The target, a bacterial molybdopterin synthase sulfur carrier subunit: MTIRVRYFAALREQMGRAEEQLAFEDLASVADVWKAVCRGKRLPEDVLCAVNMDYAGADTPVKDGDEVAFFPPVTGG

The starting design, a 90-residue minibinder with three helices: PSAAERAALRAAIRYMRRMLRIFRRNMMRLFRILMRKQGEGEEEDEEEEEELKATANVSIDELLKTLFYLSHVRDNLKRMLRAVEAELNQ

This is the structural model for those sequences.
Amino acid sequence: MTIRVRYFAALREQMGRAEEQLAFEDLASVADVWKAVCRGKRLPEDVLCAVNMDYAGADTPVKDGDEVAFFPPVTGG
Amino acid sequence: PSAAERAALRAAIRYMRRMLRIFRRNMMRLFRILMRKQGEGEEEDEEEEEELKATANVSIDELLKTLFYLSHVRDNLKRMLRAVEAELNQ
Repeated sequence: MTIRVRYFAALREQMGRAEEQLAFEDLASVADVWKAVCRGKRLPEDVLCAVNMDYAGADTPVKDGDEVAFFPPVTGG
Repeated sequence: PSAAERAALRAAIRYMRRMLRIFRRNMMRLFRILMRKQGEGEEEDEEEEEELKATANVSIDELLKTLFYLSHVRDNLKRMLRAVEAELNQ
């Protein structure tokens, strides 16, 4: 019961890893996934997200087995 | 479709078009960073310089992987937009 979390570009460097498996427990949305992997911090408005290679917003539902990807923001945005 | 349903479809189209513009902008900026890392690209501004600093440790291979993944996400969004546009035109 896991979600695969992937980090790209500068975010991969900031997180220190390209991906991780996150236990699917009490997670409803992309925002919940971010909080779980980023010490409870809120998802920045300018971070781009995808679920199973489809565009996703913070409120997009997640389910067991999903792949969630995060991409760093464009500066000045 | 009802008047309410048509309004919802139009709102969804506006939203998806906005997201496509954001994706295209992000991909263009990553492409410019890629070109700058390879010794190409002619102009600088503050946003580009900050992004170059933020990506200083990001390999060219990682930038290519990122662009590839984003291109698939953009293409999926385009397909969804086309489907909604077709539904509105019924």

The site centred on the target's Phe8, Leu48, Met53, Tyr55 and Phe71, a largely hydrophobic surface of strands and loops. Around them lay the target's Arg6 and Glu67, a short, mostly helical stretch from Ala9 to Glu13, and the tail from Pro72 onward. The binder met this surface mainly with helices 1 and 3. All structures and changes in binding described here were computed, and none was measured.

Round 1 tried V58E, in the binder loop before helix 3, where the valine rested against the target's Ala9 and Ala10. Placed in the starting design, the replacement shifted predicted binding unfavorably. No reliable pose emerged, but a carboxylate would plausibly be costly to strip of water beside two alanines.

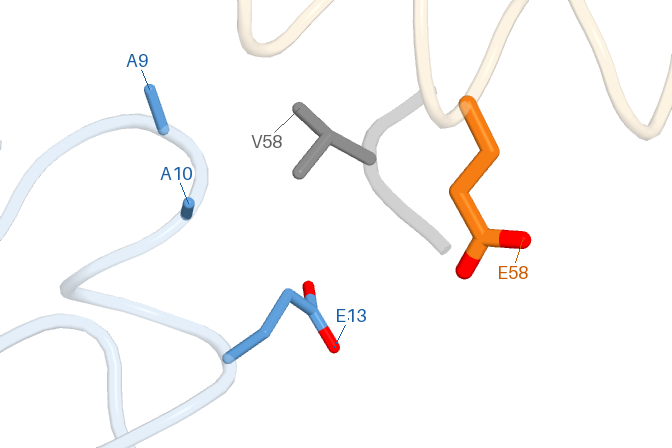
V58E laid onto the earlier pose near target Ala9, Ala10 and Glu13, with the old side chain gray, the new one orange and target residues blue. These views use one predicted model apiece and draw its polar contacts as dashes; a bond that most other predictions lack is treated as absent in the text.

Round 2 combined F23V, N26M, E47S and T66W. Binder Phe23 had touched target Tyr55, and Asn26 had hydrogen-bonded to the backbone of target Val74. Binder Glu47 had grazed the target's tail, and Thr66 had sat on target Phe8. Against the starting design, the combination was predicted to be weaker. It could not be placed with confidence, and no single replacement could be blamed.

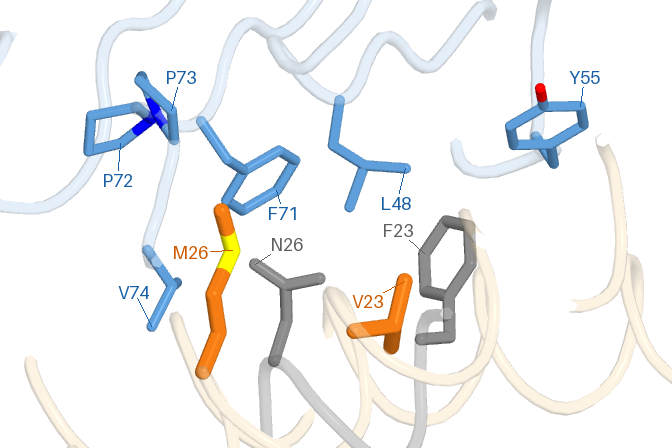
N26M and F23V, with target Leu48, Tyr55, Phe71 and Val74.

Round 3 made Y69R. The binder's tyrosine lay among target Arg6, Phe8, Met53, Ala69 and Phe71, and hydrogen-bonded to target Glu67. The variant showed reduced predicted binding. Its pose was uncertain, though arginine probably filled this pocket less well than a ring and brought positive charge close to the target's Arg6.

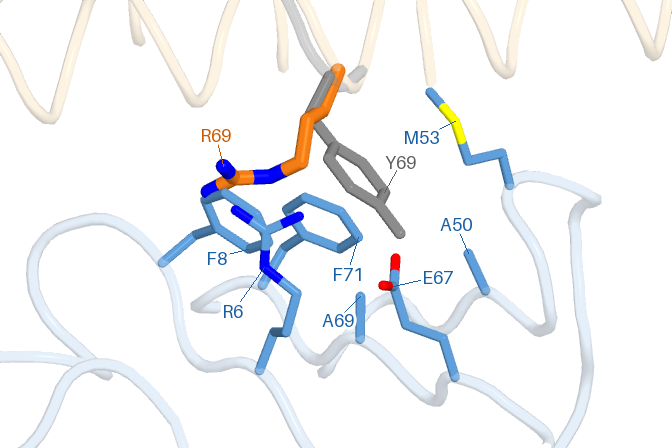
Y69R laid onto the earlier pose, with target Arg6, Phe8, Met53, Glu67 and Phe71.

Round 4 tested V73F, where the helix 3 valine nestled against target Met53 and Tyr55. This binder was computed to be a weaker hit than the starting design. There was no dependable pose to inspect, but the space may have been too tight for a phenyl ring.

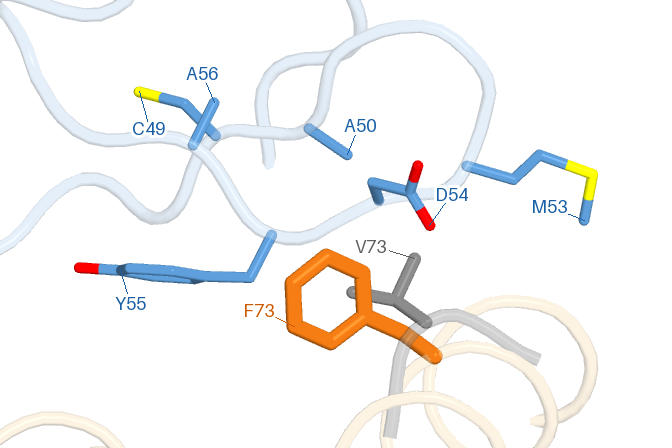
V73F laid onto the earlier pose, with target Met53, Asp54 and Tyr55.

Round 5 introduced E62N. The helix 3 glutamate had formed a salt bridge with target Arg12 and a hydrogen bond to the backbone of target Ala9. Relative to the start, the variant was predicted to bind better, and it became the current lead. Binder Asn62 kept the backbone bond, lay against target Ala9 and Arg12, and added a hydrogen bond to target Glu13. A neutral amide probably suited that acidic neighbour better than a carboxylate did. Elsewhere, binder Tyr15 lost its hydrogen bond to target Tyr55, binder Asn26 eased off target Val74, and binder Lys65 came close to target Arg12.

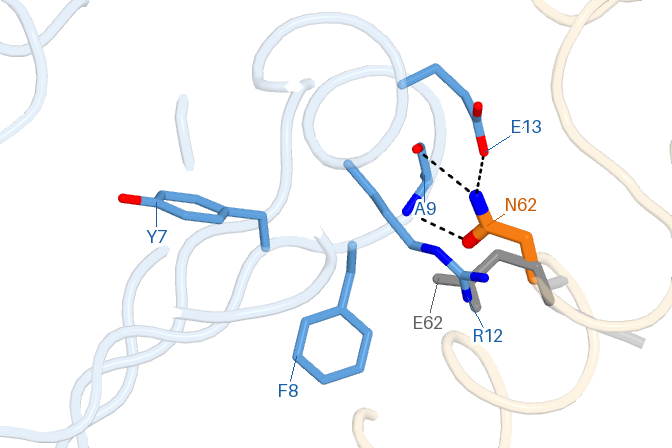
E62N, with target Ala9, Arg12 and Glu13.

Round 6 made R24K, at a helix 1 position with no persistent target contact. Predicted binding persisted essentially unchanged, and the current lead kept its arginine. The lysine also stayed clear of the target, so the interface presumably had little to respond to.

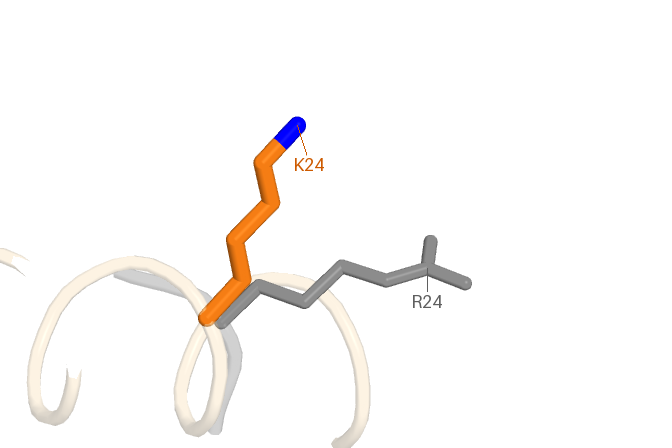
R24K, with no target residue near enough to be drawn.

Round 7 returned to the loop valine on target Ala9 and Ala10, with V58L. In the current lead, it left predicted binding about where it was and was not retained. Leucine covered the same alanines. Binder Asp61 gained a salt bridge to target Arg12 and binder Tyr15 regained its hydrogen bond, while binder Glu51 left target Thr75. Together with round 1, this suggested that nonpolar character mattered more here than exact size.

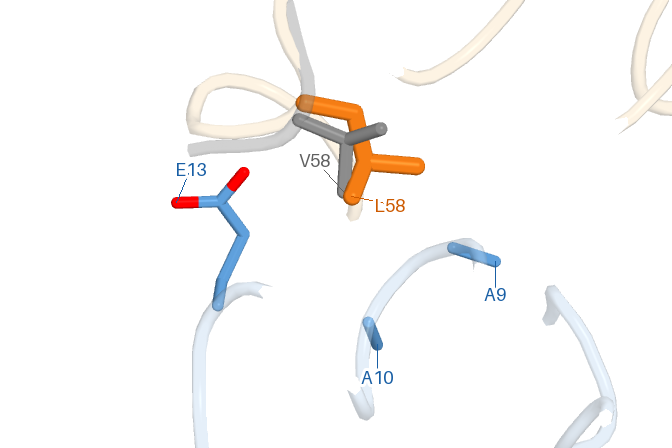
V58L, with target Ala9, Ala10 and Glu13.

Round 8 reversed a charge with K65E, at the helix 3 lysine near target Arg12. Against the current lead it was modelled as stronger, and it was carried forward. Binder Glu65 formed salt bridges with target Arg6 and Arg12 and leaned on target Phe8, and the hydrogen bond from binder Tyr15 to target Tyr55 reappeared. Turning a repulsion into an attraction was the likely source of the gain.

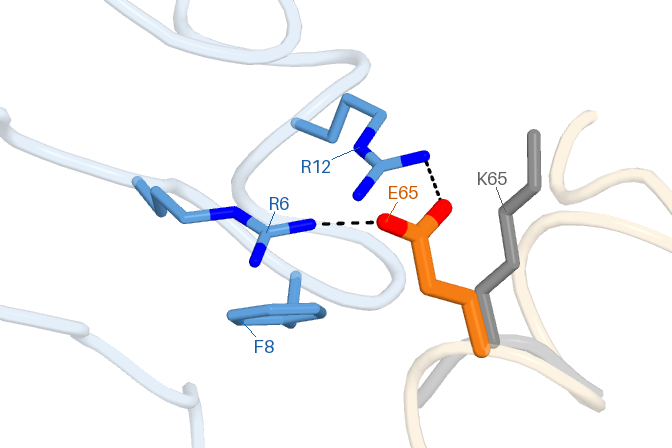
K65E, with target Arg6, Phe8 and Arg12.

Round 9 tried N26Y on helix 1, where the asparagine by then only brushed target Leu48, Pro73 and Val74. The variant showed improved predicted binding and became the current lead. The new ring settled against target Leu48, Phe71, Pro72 and Val74, and the tyrosine hydrogen-bonded to the backbone of that proline. Binder Thr66 also reached target Phe71. Tyrosine apparently filled a hydrophobic space that asparagine was too short to occupy, while finding a partner for its hydroxyl.

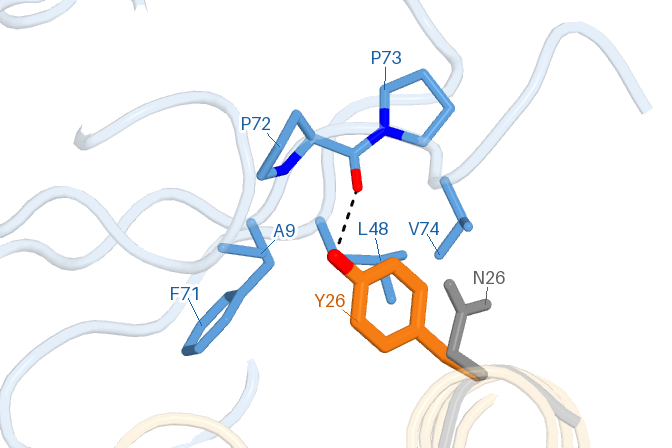
N26Y, with target Leu48, Phe71, Pro72 and Val74.

Round 10 combined A7V, Y15H, G41S and N89A. Of the old binder residues, only Tyr15 had steady contact, against target Tyr55. This binder was computed to be a stronger hit than the current lead, and all four replacements were kept. Binder His15 stayed on that tyrosine, the other three remained outside the interface, and binder Phe23 gained contact with target Leu48. The benefit could not be assigned to any one replacement.

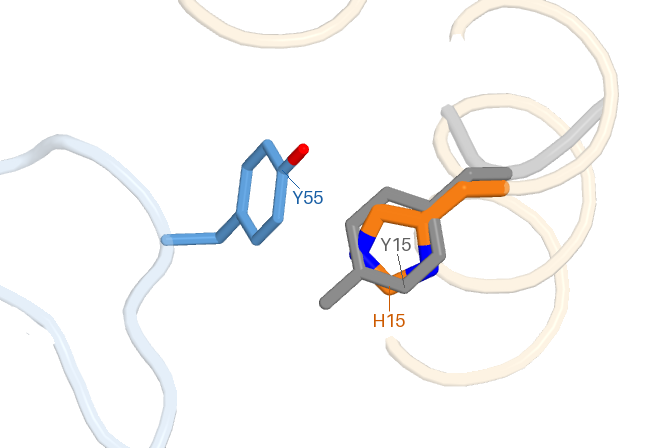
Y15H, with target Tyr55.

Round 11 made L70K, where the helix 3 leucine pressed on target Phe71. Relative to the current lead, it was predicted to bind far worse. No trustworthy pose was found. The likeliest explanation was that lysine put an unpartnered charge into the hydrophobic middle of the interface.

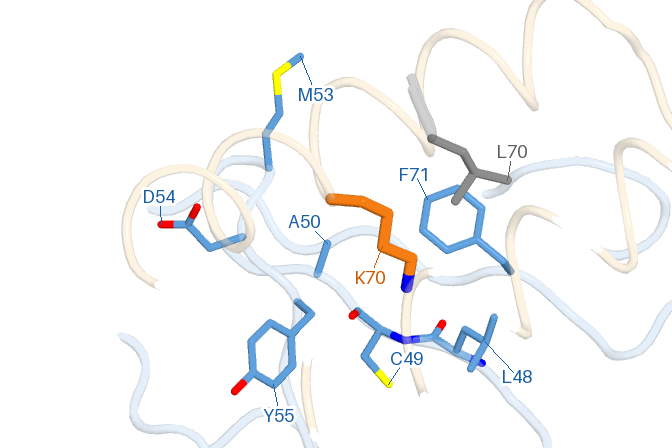
L70K laid onto the earlier pose, with target Leu48, Met53, Tyr55 and Phe71.

Round 12 tested E51D, shortening a helix 2 side chain that touched target Val74 and Thr75. Predicted binding held about level, and the glutamate stayed. Aspartate reached only the valine, while binder Tyr26 picked up target Pro73 and binder Arg29 picked up target Val74. These small shifts along the tail may have offset one another.

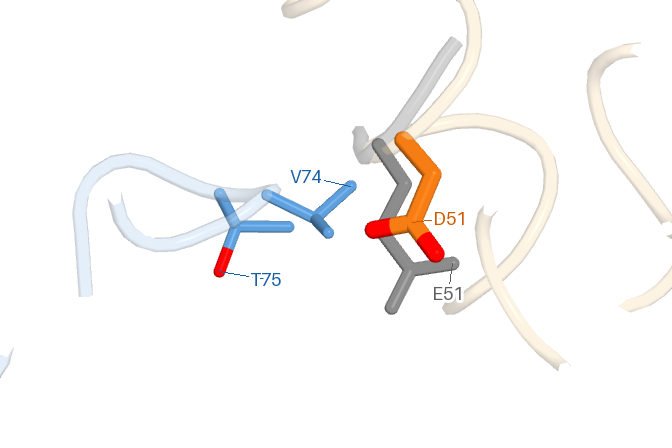
E51D, with target Val74 and Thr75.

Round 13 brought H72I, at a helix 3 histidine lying on target Met53. Placed in the current lead, it made no clear difference to computed binding and was set aside. Isoleucine touched the same methionine, suggesting that this contact did not depend on the imidazole.

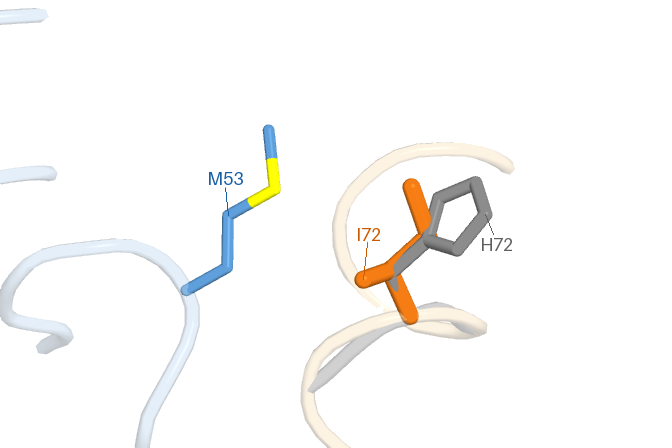
H72I, with target Met53.

Round 14 tried H15N, at the binder histidine resting on target Tyr55. The variant and the current lead were predicted to be equivalent, so histidine remained. Asparagine traded the ring contact for a hydrogen bond to the same tyrosine, apparently an even exchange.

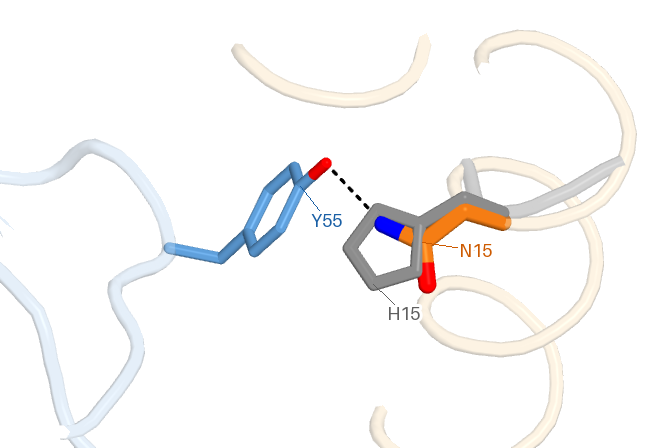
H15N, with target Tyr55.

Round 15 made E48L, at a helix 2 glutamate with no lasting target contact. The variant showed improved predicted binding and became the current lead. The leucine made no lasting contact either, although binder Arg29 now lay against target Val74. The contacts did not clearly explain the gain, and an indirect effect on the binder's own helices was only a possibility.

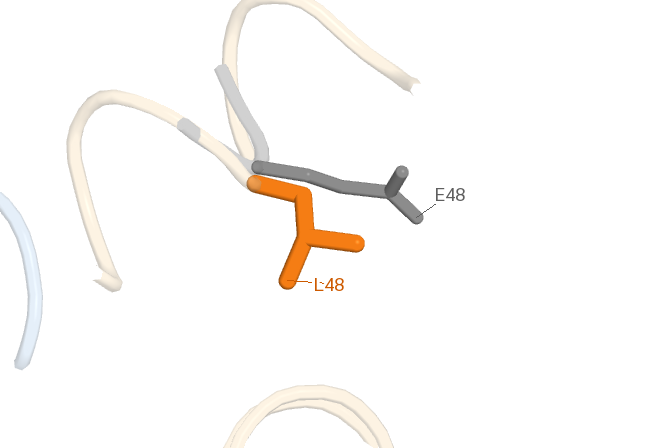
E48L, with no target residue near enough to be drawn.

Round 16 tested M80N, at a helix 3 methionine that did not consistently reach the target. This binder was computed to be comparable to the current lead and was not adopted. The asparagine only skimmed target Asp54, probably too lightly to matter.

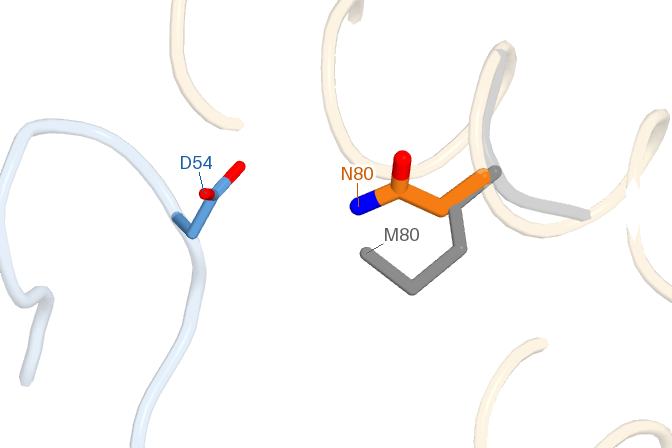
M80N, with target Asp54.

Round 17 introduced I22F, where the helix 1 isoleucine met the target's Leu48. Relative to the current lead, it was predicted to bind worse and was dropped. Phenylalanine still touched that leucine, but binder His15 and Met16 lost target Tyr55, and binder Tyr26 lost target Phe71. The larger ring seemed to have levered helix 1 away from its other contacts.

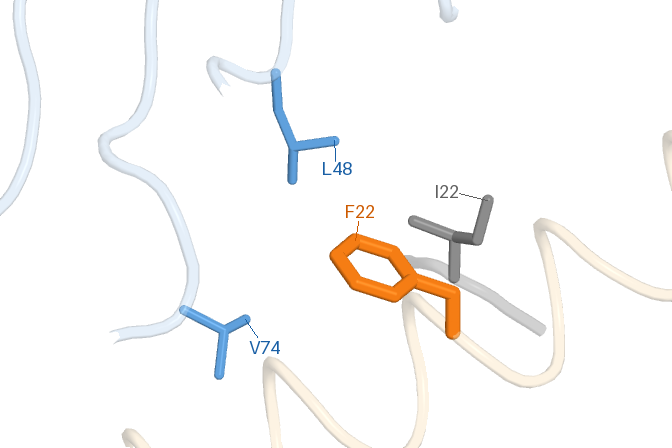
I22F, with target Leu48 and Val74.

The best design was the lead from round 15, carrying A7V, Y15H, N26Y, G41S, E48L, E62N, K65E and N89A. Its interface was modelled with confidence, and its predicted binding was far better than that of the start.

Its sequence: PSAAERVALRAAIRHMRRMLRIFRRYMMRLFRILMRKQGESEEEDEELEEELKATANVSIDNLLETLFYLSHVRDNLKRMLRAVEAELAQ

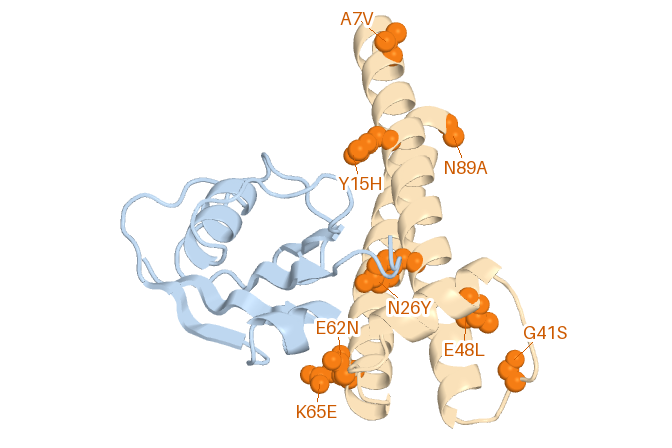
The final complex, with the target pale blue, the binder pale orange and side chains that differ from the start as orange spheres.

Overall, the predictions favored a closely fitted hydrophobic core. On the binder's helix 3, that meant Tyr69 in the pocket by target Phe8, Leu70 on target Phe71, and a compact Val73 against target Met53 and Tyr55. On helix 1, Ile22 and Phe23 covered target Leu48, while Tyr26 extended the core to the target's tail and bonded to its backbone. At the rim, they favored a nonpolar residue at binder position 58, a neutral amide at 62 beside target Glu13, and an acid at 65 to pair with target Arg6 and Arg12. Leucine at binder position 48 was favored for unclear reasons, and positions 15, 24, 51, 72 and 80 tolerated the alternatives tried. The predictions argued against an acid at binder position 58, positive charge at 65 or 69, bulky rings at 22 or 73 and, most strongly, lysine at 70.